A nanobody against zebrafish fibroblast growth factor 8b

The surface this nanobody covers on fibroblast growth factor 8b from Danio rerio is a patch of strands, mixing hydrophobic and charged side chains, together with a loop and a helical segment toward the C-terminus. All structures and binding outcomes described here are computed, not measured.

Target sequence: SISMPNFKHHVTEQSRLSDRMSRRLTRTYQLYSRTSGKHVQVLGNKRVNANAEDGDIHAKLVVETDTFGSRVRIRGAKTGYYICMNKKGKLIGRRKGRGKDCIFTEIVLENNYTALQNAKYKGWYMAFTRKGRPRKAMQTRQHQREAHFMKRLPRGHLLTEQKPFDLIPYPLNKRTKHHQRASVN

Starting nanobody sequence: EVQLVESGGGLVQPGRSLTLSCAASGFTSDFHTTGWYRQAPGKQRELVAAIGFGSTKYADSVKGRFTISRDNAKNSIYLQMNSLRPEDTALYYCARREEKTFFSDKDVWGQGTQVTVSS

Modelled complex:
């Protein structure tokens, strides 16, 4: 019947639309490289390195969610290029960031650094040398300093642009009454 | 897990100064957003000052009188409070935003230190 053949196609279309209608969250960061002491950038010539100074226009990166929050796409705010990884393990900028090779899984390490594992090439990490040059991904490991980043707000950004610094929702009523009684001592 | 311990509160006369300290049990850097909040009896907790990512922010009621600063070598954040007024009387809390992931944050709070400004 018409409904049977079109049902699977219709369900696929609705699933695809639902996935695309999922969160379009973005946040703006600089990514500080533990080894270069500078920031990740993707340049107009599509090259990726970690040589941007704090506040450099090319250090400003837009991070977008993929289907769930630990997987992200990262593009240069100035150039619009997405940071992607090719099959030879090189980081490159691309105009279209649609493939899994332009998606990175965010891993927060116990030392509070962040590692970024490519979603297509598992076990391959975004990494830079002390001189800010990208490392070939097959030479990378999660525990190596070259693969470690700190997330920073761009210079001049207030906390409100990333997420309001609002600590009020902590259990206020209990703490208020308890502290009032404690302060009598 | 990081712990925050406030100190430096006390009873002072109007017009005097106090310095509050917030010691962190772990790593402190410009990559952390740390702030001071205060809560007077019967009132909502309010932001006093925040520091992080090369920026500072102050509540309008304390601008020009209070200064927030950070000493990474001592893993500490300070609030210098000058020209204190009775309305500054409150329990003062240190809090730090722990950015776990790009889109997920956790806030850590200290226990608070009492500041009382009265004759």
């Amino acid at each position: 019947s018409i409904s049977m053949p079109n049902f699977k196609h219709h369900v696929t279309e609705q699933s695809r639309l639902s996935d695309r209608m999922s969160r379009r969250l973005t946040r703006t960061y600089q990514l500080y490289s533990r080894t270069s002491g500078k920031h990740v950038q993707v340049l107009g010539n599509k090259r990726v390195n970690a040589n941007a100074e704090d506040g450099d226009i090319h250090a400003k990166l837009v991070v977008e969610t993929d289907t769930f929050g630990s997987r992200v796409r990262i593009r240069g705010a100035k150039t619009g290029y997405y940071i992607c990884m090719n099959k030879k393990g090189k980081l490159i900028g691309r105009r279209k960031g649609r493939g899994k090779d332009c998606i990175f899984t965010e891993i927060v390490l116990e030392n509070n650094y962040t590692a970024l594992q490519n979603a297509k090439y598992k076990g391959w990490y975004m990494a830079f040398t002390r001189k800010g040059r990208p490392r070939k991904a097959m030479q990378t490991r999660q525990h190596q300093r070259e693969a470690h980043f700190m997330k920073r707000l761009p210079r001049g950004h207030l906390l409100t642009e990333q997420k309001p610094f609002d600590l009020i929702p902590y259990p206020l009523n209990k703490r208020t009454k308890h502290h009032q009684r404690a302060s009598v001592n | 897990e990081v712990q925050l311990v406030e100190s430096g509160g006390g009873l002072v006369q109007p017009g005097r100064s106090l310095t509050l300290s917030c010691a962190a049990s772990g790593f402190t850097s410009d990559f952390h957003t740390t702030g001071w909040y205060r809560q007077a009896p019967g009132k909502q907790r309010e932001l006093v000052a925040a520091i992080g990512f090369g920026s500072t922010k102050y509540a309008d009621s304390v601008k020009g009188r209070f200064t927030i600063s950070r000493d990474n070598a001592k893993n500490s954040i300070y609030l210098q409070m000058n020209s204190l007024r009775p309305e500054d009387t409150a329990l003062y809390y240190c809090a730090r935003r722990e950015e776990k992931t790009f889109f997920s944050d956790k806030d850590v709070w200290g226990q608070g230190t009492q500041v009382t400004v009265s004759s």

Numbering runs sequentially along each chain, not by an antibody scheme. Every substitution is in the binder, and each variant is built on and compared with the reference, the best design so far.

At the start, the binder's CDR3 loop lays Phe102 and Phe103 against the strands, and its Asp105 forms a salt bridge with target Arg27. Binder Phe31 and Phe53 meet target Arg152, while binder Tyr37 and Arg97 meet target Phe165.

The first variant changes Thr33 to Pro in CDR1, where the threonine rests against target Leu159. The predicted change in binding is a decrease. No reliable pose emerges, but proline restricts the backbone and lacks an amide hydrogen, so it may distort the loop.

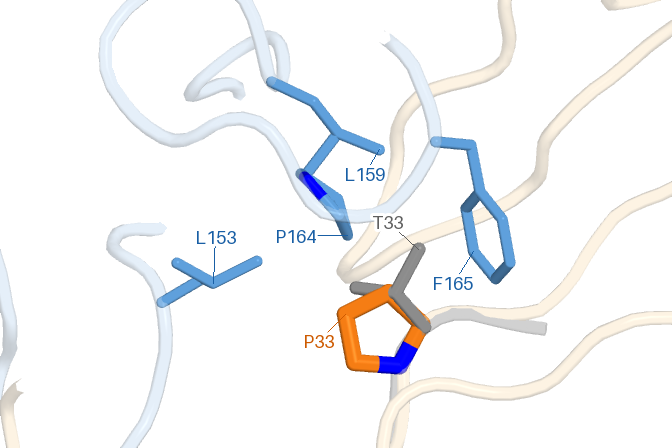
Thr33 to Pro, with the old side chain gray, the new one orange, and target Leu153, Leu159, Pro164 and Phe165 blue. The close-ups each come from a single predicted structure, whose polar contacts are dashed; only those that persist from model to model count as bonds in the text.

Ser55 to Tyr enlarges a CDR2 residue that only grazes target Gly156 and His157. The modelled interface is about as good as that of the reference. The binder sits differently, with the tyrosine against target Val184 and Asn185, so a new contact need not bring a net gain.

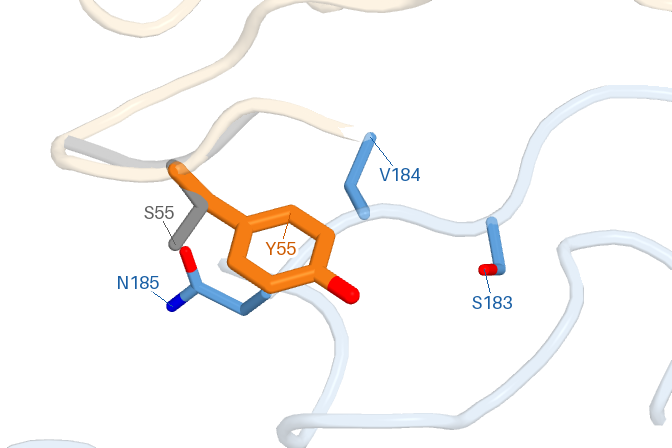
Ser55 to Tyr with target Ser183, Val184 and Asn185, the old binder laid onto the new pose.

Lys100 to Met removes a charge from CDR3, where the lysine brushes target Glu106, Val108 and Lys151. In this binder, the substitution is predicted to have little effect on binding. Methionine lies against target Tyr29 and Leu153, and its backbone hydrogen-bonds to target Lys151. The pose shifts, however, and binder Phe31 and Tyr37 exchange old contacts for new ones, so gains and losses may cancel.

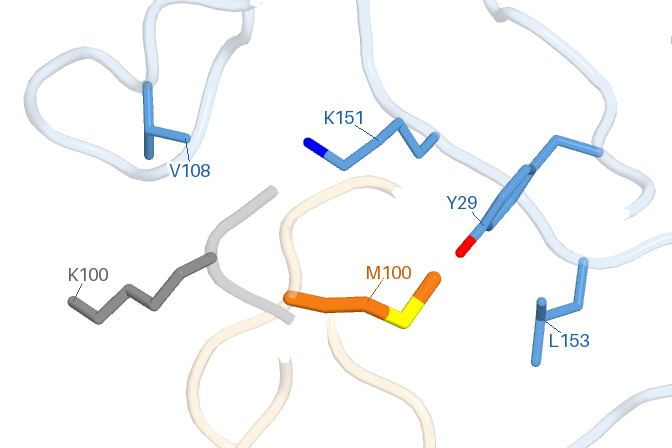
Lys100 to Met with target Tyr29, Val108, Lys151 and Leu153.

Thr34 to Met alters a CDR1 residue with no steady contact on the target. Versus the reference, the variant is predicted to bind about equally well. Its placement is too uncertain to show what methionine does.

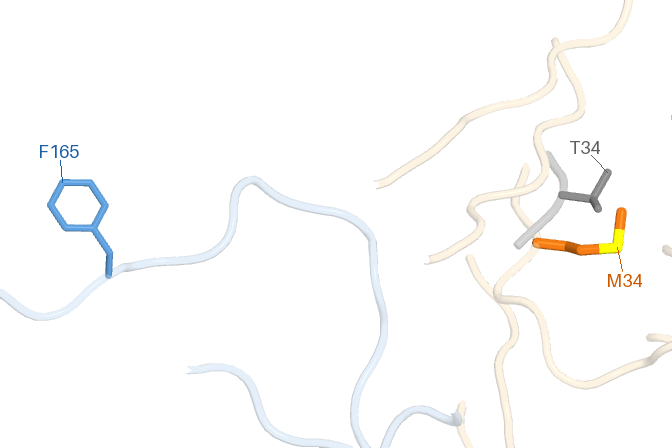
Thr34 to Met with target Phe165.

Phe102 to Val shrinks a CDR3 residue nestled among target Tyr29, Leu31, Val63, Val72, Glu106, Leu116 and Lys151, with backbone hydrogen bonds to target Arg27, Tyr29 and Glu106. The variant is expected to lose affinity. It has no dependable pose; valine is probably too small to fill this largely hydrophobic pocket.

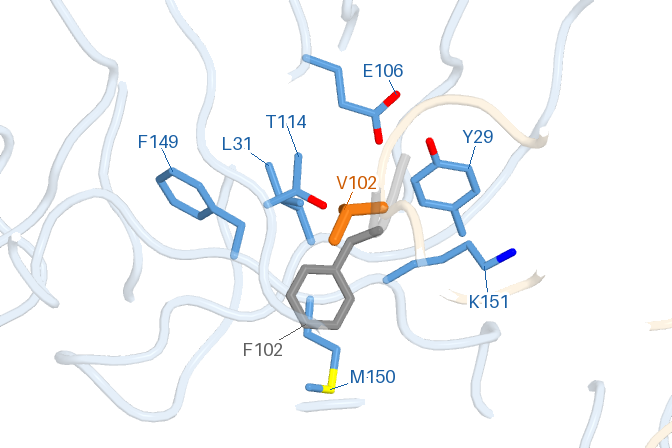
Phe102 to Val with target Tyr29, Leu31, Glu106 and Lys151, the old binder laid onto the new pose.

Thr34 to Val swaps a hydroxyl for a methyl on the CDR1 threonine that has no lasting target contact. The computed effect is a drop in binding, and the pose is uncertain. Contacts do not explain why valine fares worse here when methionine is tolerated.

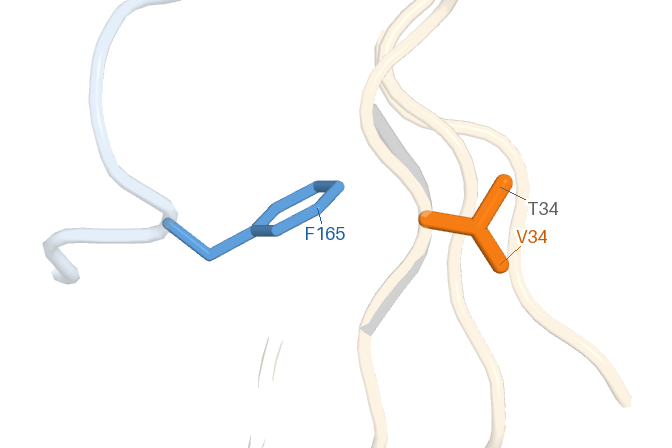
Thr34 to Val with target Phe165, the old binder laid onto the new pose.

Phe102 to Leu replaces the ring among target Tyr29, Leu31 and Val63 with a branched side chain larger than valine. The predicted interface is worse than that of the reference. No pose is well supported, but hydrophobicity alone seems insufficient: the pocket may need the volume and flat face of the ring.

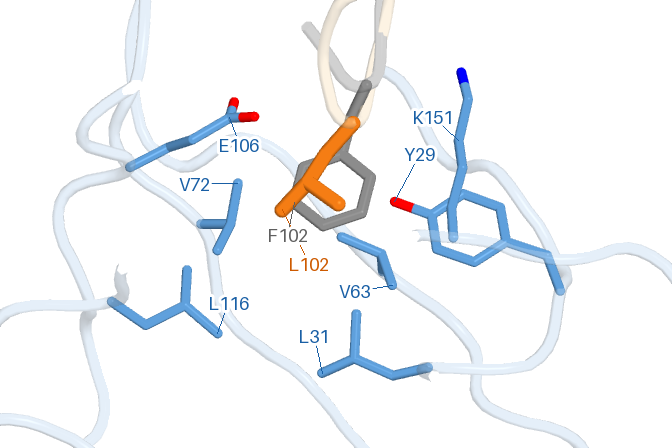
Phe102 to Leu with target Tyr29, Leu31, Val63, Val72 and Leu116.

Phe53 to Leu makes the same exchange in CDR2, where the ring lies against target Arg152 and Leu153. Introduced here, it is predicted to impair binding slightly. The new contacts are unresolved, though leucine may keep some hydrophobic packing while losing the aromatic face that suits an arginine.

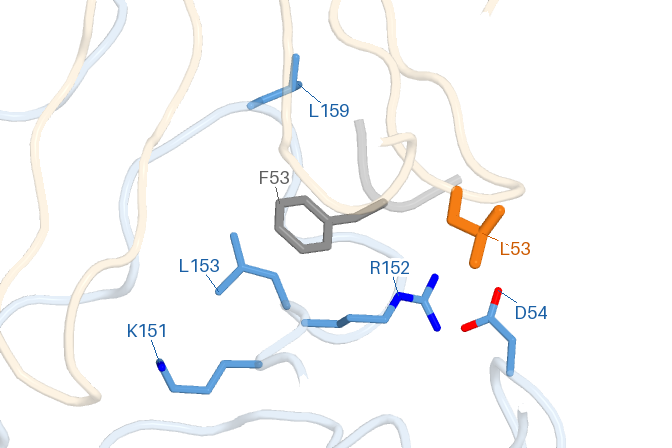
Phe53 to Leu with target Asp54, Arg152 and Leu153.

Thr33 to Val keeps the shape of the residue beside target Leu159 but removes its hydroxyl. Versus the reference, the variant is predicted to bind worse. Without a trustworthy pose the cause stays open, but a nonpolar neighbour evidently does not guarantee that a nonpolar substitution helps.

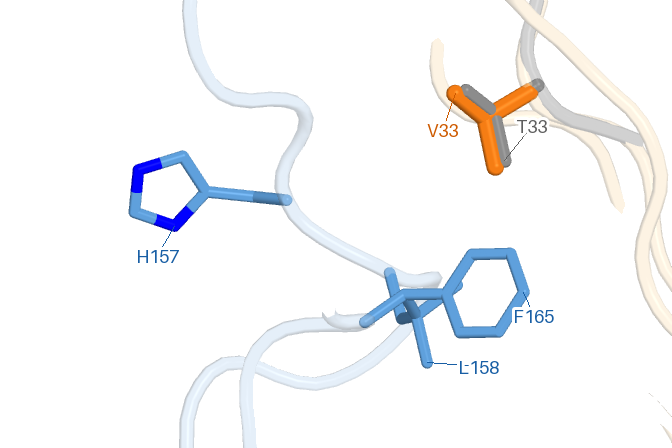
Thr33 to Val with target His157, Leu158 and Phe165, the old binder laid onto the new pose.

The next variant combines Phe31 to Leu, Phe53 to Leu and Phe102 to Ile. These rings touch, respectively, target Tyr32, Met150 and Arg152; target Arg152 and Leu153; and the pocket around target Leu31. The variant is expected to lose affinity, and it cannot be placed reliably. This fits the earlier ring replacements, although no single substitution can be blamed.

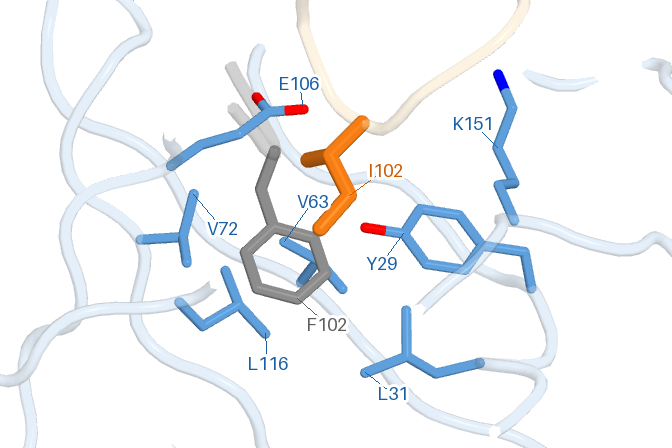
Phe102 to Ile with target Tyr29, Leu31, Val63, Val72 and Leu116.

Asp30 to Glu, Glu99 to Leu and Ser104 to Gly also come together. Binder Asp30 has no regular partner, Glu99 skims target Tyr29, Lys151 and Gln162, and Ser104 just reaches target Arg27. The predicted change in binding is negligible, so the starting design remains the reference. In a shifted pose, Leu99 meets target Leu153, while Glu30 and Gly104 make only glancing contact. Binder Tyr37 leaves target Phe165 and binder Arg97 loses its hydrogen bond to target Lys163, perhaps offsetting the new packing.

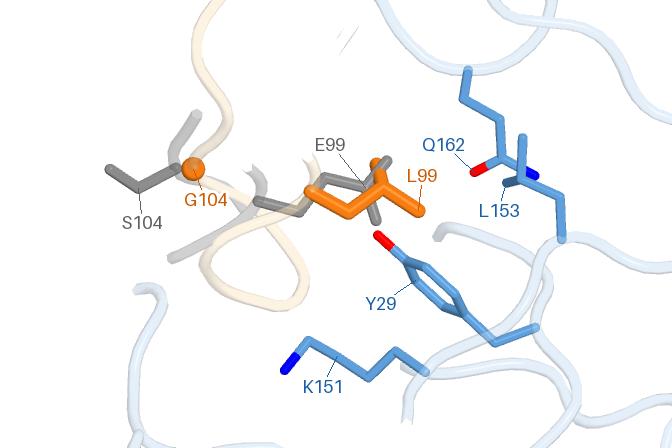
Glu99 to Leu and Ser104 to Gly with target Tyr29, Lys151, Leu153 and Gln162.

Ala50 to Glu lengthens a CDR2 residue that makes no consistent target contact. The modelled interface is better than that of the reference, and this variant takes its place. Glutamate rests against target Thr160 and hydrogen-bonds to it, suggesting that a longer polar side chain spans a gap alanine cannot.

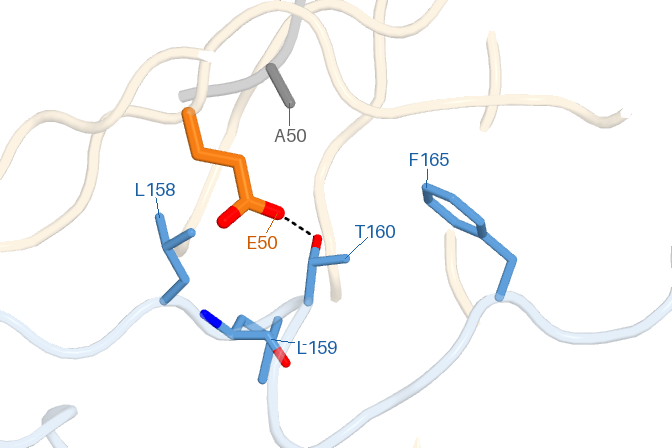
Ala50 to Glu with target Leu158, Leu159, Thr160 and Phe165.

With Glu50 in place, Lys100 to Gly removes the side chain that lightly touches target Glu106, Val108 and Lys151. The substitution is predicted to impair binding and is not kept. The glycine backbone hydrogen-bonds to target Lys151, but the pose shifts. Binder Asp30 gains a salt bridge to target Arg152 while nearing the like-charged target Asp54, and binder Arg97 loses its bond to target Lys163. Since methionine is tolerated earlier, added loop flexibility is a likelier cause than lost charge.

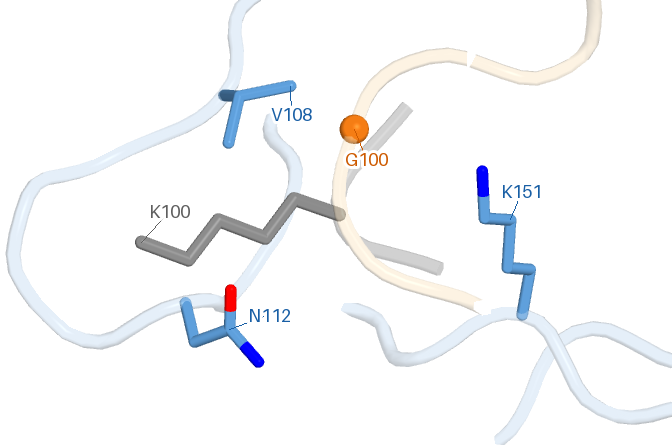
Lys100 to Gly with target Val108, Asn112 and Lys151.

Glu99 to Leu now appears alone, in a reference where the glutamate leans on target Leu159. Versus that reference, the variant is predicted to bind better, and it is carried forward. Leucine keeps that contact and adds target Tyr29 and Lys151, whose ring and hydrocarbon stem plausibly suit a nonpolar partner. Binder Arg45 also gains target Leu167 and Pro169. The earlier neutral result with Leu99 may reflect its companion substitutions or the absence of Glu50.

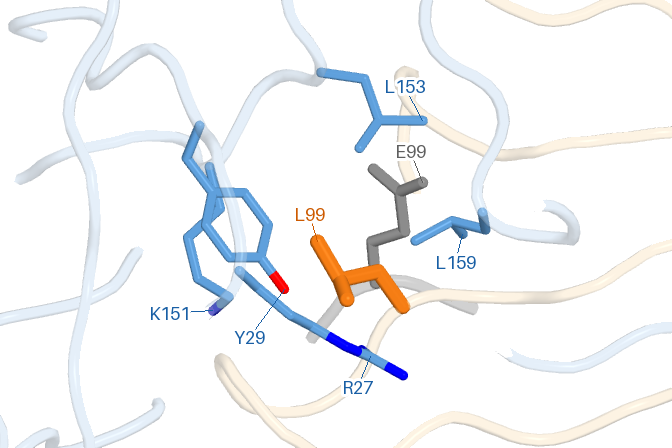
Glu99 to Leu with target Tyr29, Lys151, Leu153 and Leu159.

Another variant joins Thr33 to Ile, Glu98 to Asp and Lys100 to Arg. In the reference, Thr33 touches target Leu158 and hydrogen-bonds to the backbone of target Leu159, Glu98 has no steady partner, and the Lys100 backbone bonds to target Lys151. The variant is expected to gain a little affinity and becomes the reference. The pose shifts, with Ile33 against target Leu153 and Leu159 and Asp98 still unengaged. Arg100 keeps the backbone bond and adds a hydrogen bond to target Asn112. Either the packing or the new bond could help, but neither is isolated.

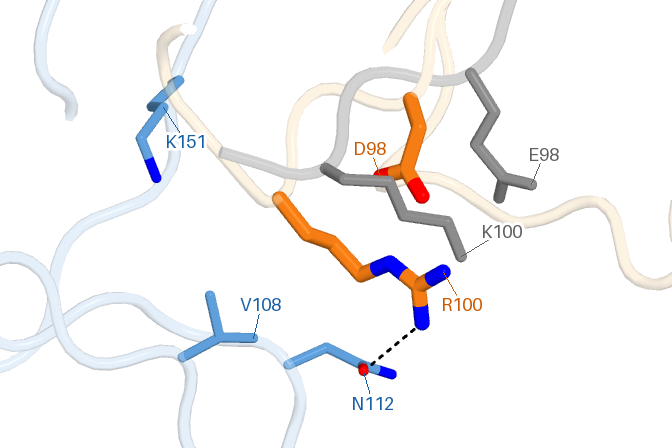
Lys100 to Arg and Glu98 to Asp with target Val108, Asn112 and Lys151.

Gly52 to Tyr puts a large ring at a CDR2 position with no stable target contact. The predicted change in binding is an increase, and the substitution is kept. Tyrosine lies against target Leu153 and Leu159 and hydrogen-bonds to the backbone of the former, so it probably suits both the nonpolar side chains and the polar main chain of this loop. The pose shifts again, placing binder Phe31 against target Tyr32 and Arg152.

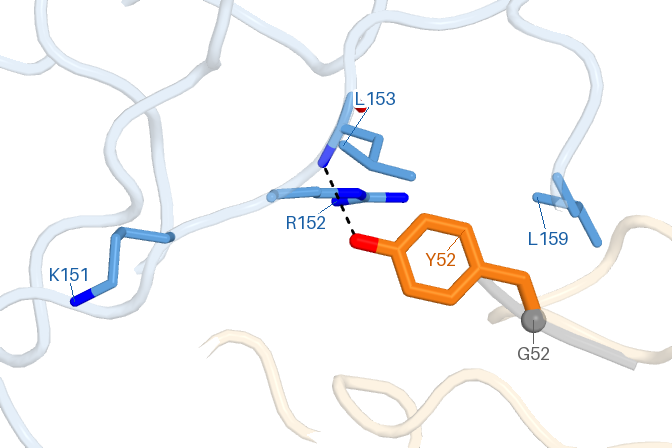
Gly52 to Tyr with target Arg152, Leu153 and Leu159, the old binder laid onto the new pose.

This variant is the best overall, carrying Thr33 to Ile, Ala50 to Glu, Gly52 to Tyr, Glu98 to Asp, Glu99 to Leu and Lys100 to Arg. It is predicted to bind far better than the start, with moderate confidence in the modelled interface.

Final nanobody sequence: EVQLVESGGGLVQPGRSLTLSCAASGFTSDFHITGWYRQAPGKQRELVAEIYFGSTKYADSVKGRFTISRDNAKNSIYLQMNSLRPEDTALYYCARRDLRTFFSDKDVWGQGTQVTVSS

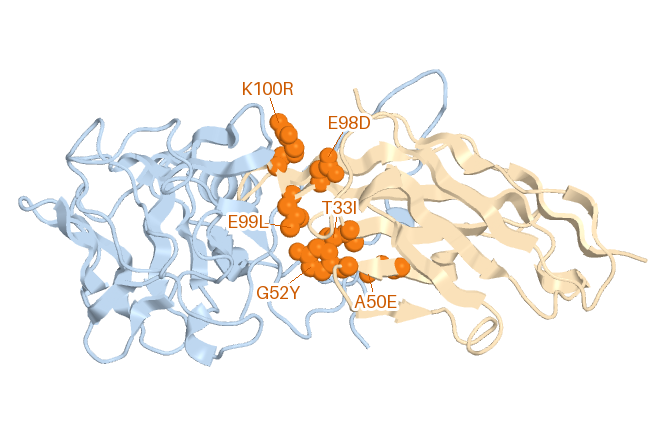
The final complex, with the target pale blue, the binder pale orange, and side chains that differ from the start as orange spheres.

Against this target, the predictions favor aromatic anchors on the strands. Binder Phe102 fills the pocket around target Leu31, with binder Phe103 alongside and binder Asp105 paired with target Arg27, though the latter two binder positions are never varied. Binder Phe31 and Phe53 offer rings to target Arg152, and binder Tyr37, Arg97 and Trp109 gather around target Phe165.

Around these anchors, the predictions favor covering target Leu153 and Leu159, with tyrosine at binder position 52, leucine at 99 and glutamate at 50. That glutamate ends up against target Leu159 without its earlier hydrogen bond, so its reach may matter as much as its polarity. Binder Ile33, Asp98 and Arg100 are supported only as a group. The predictions disfavor smaller aliphatic side chains at binder position 102 and, slightly, leucine at 53, along with proline or valine at 33, valine at 34 and glycine at 100.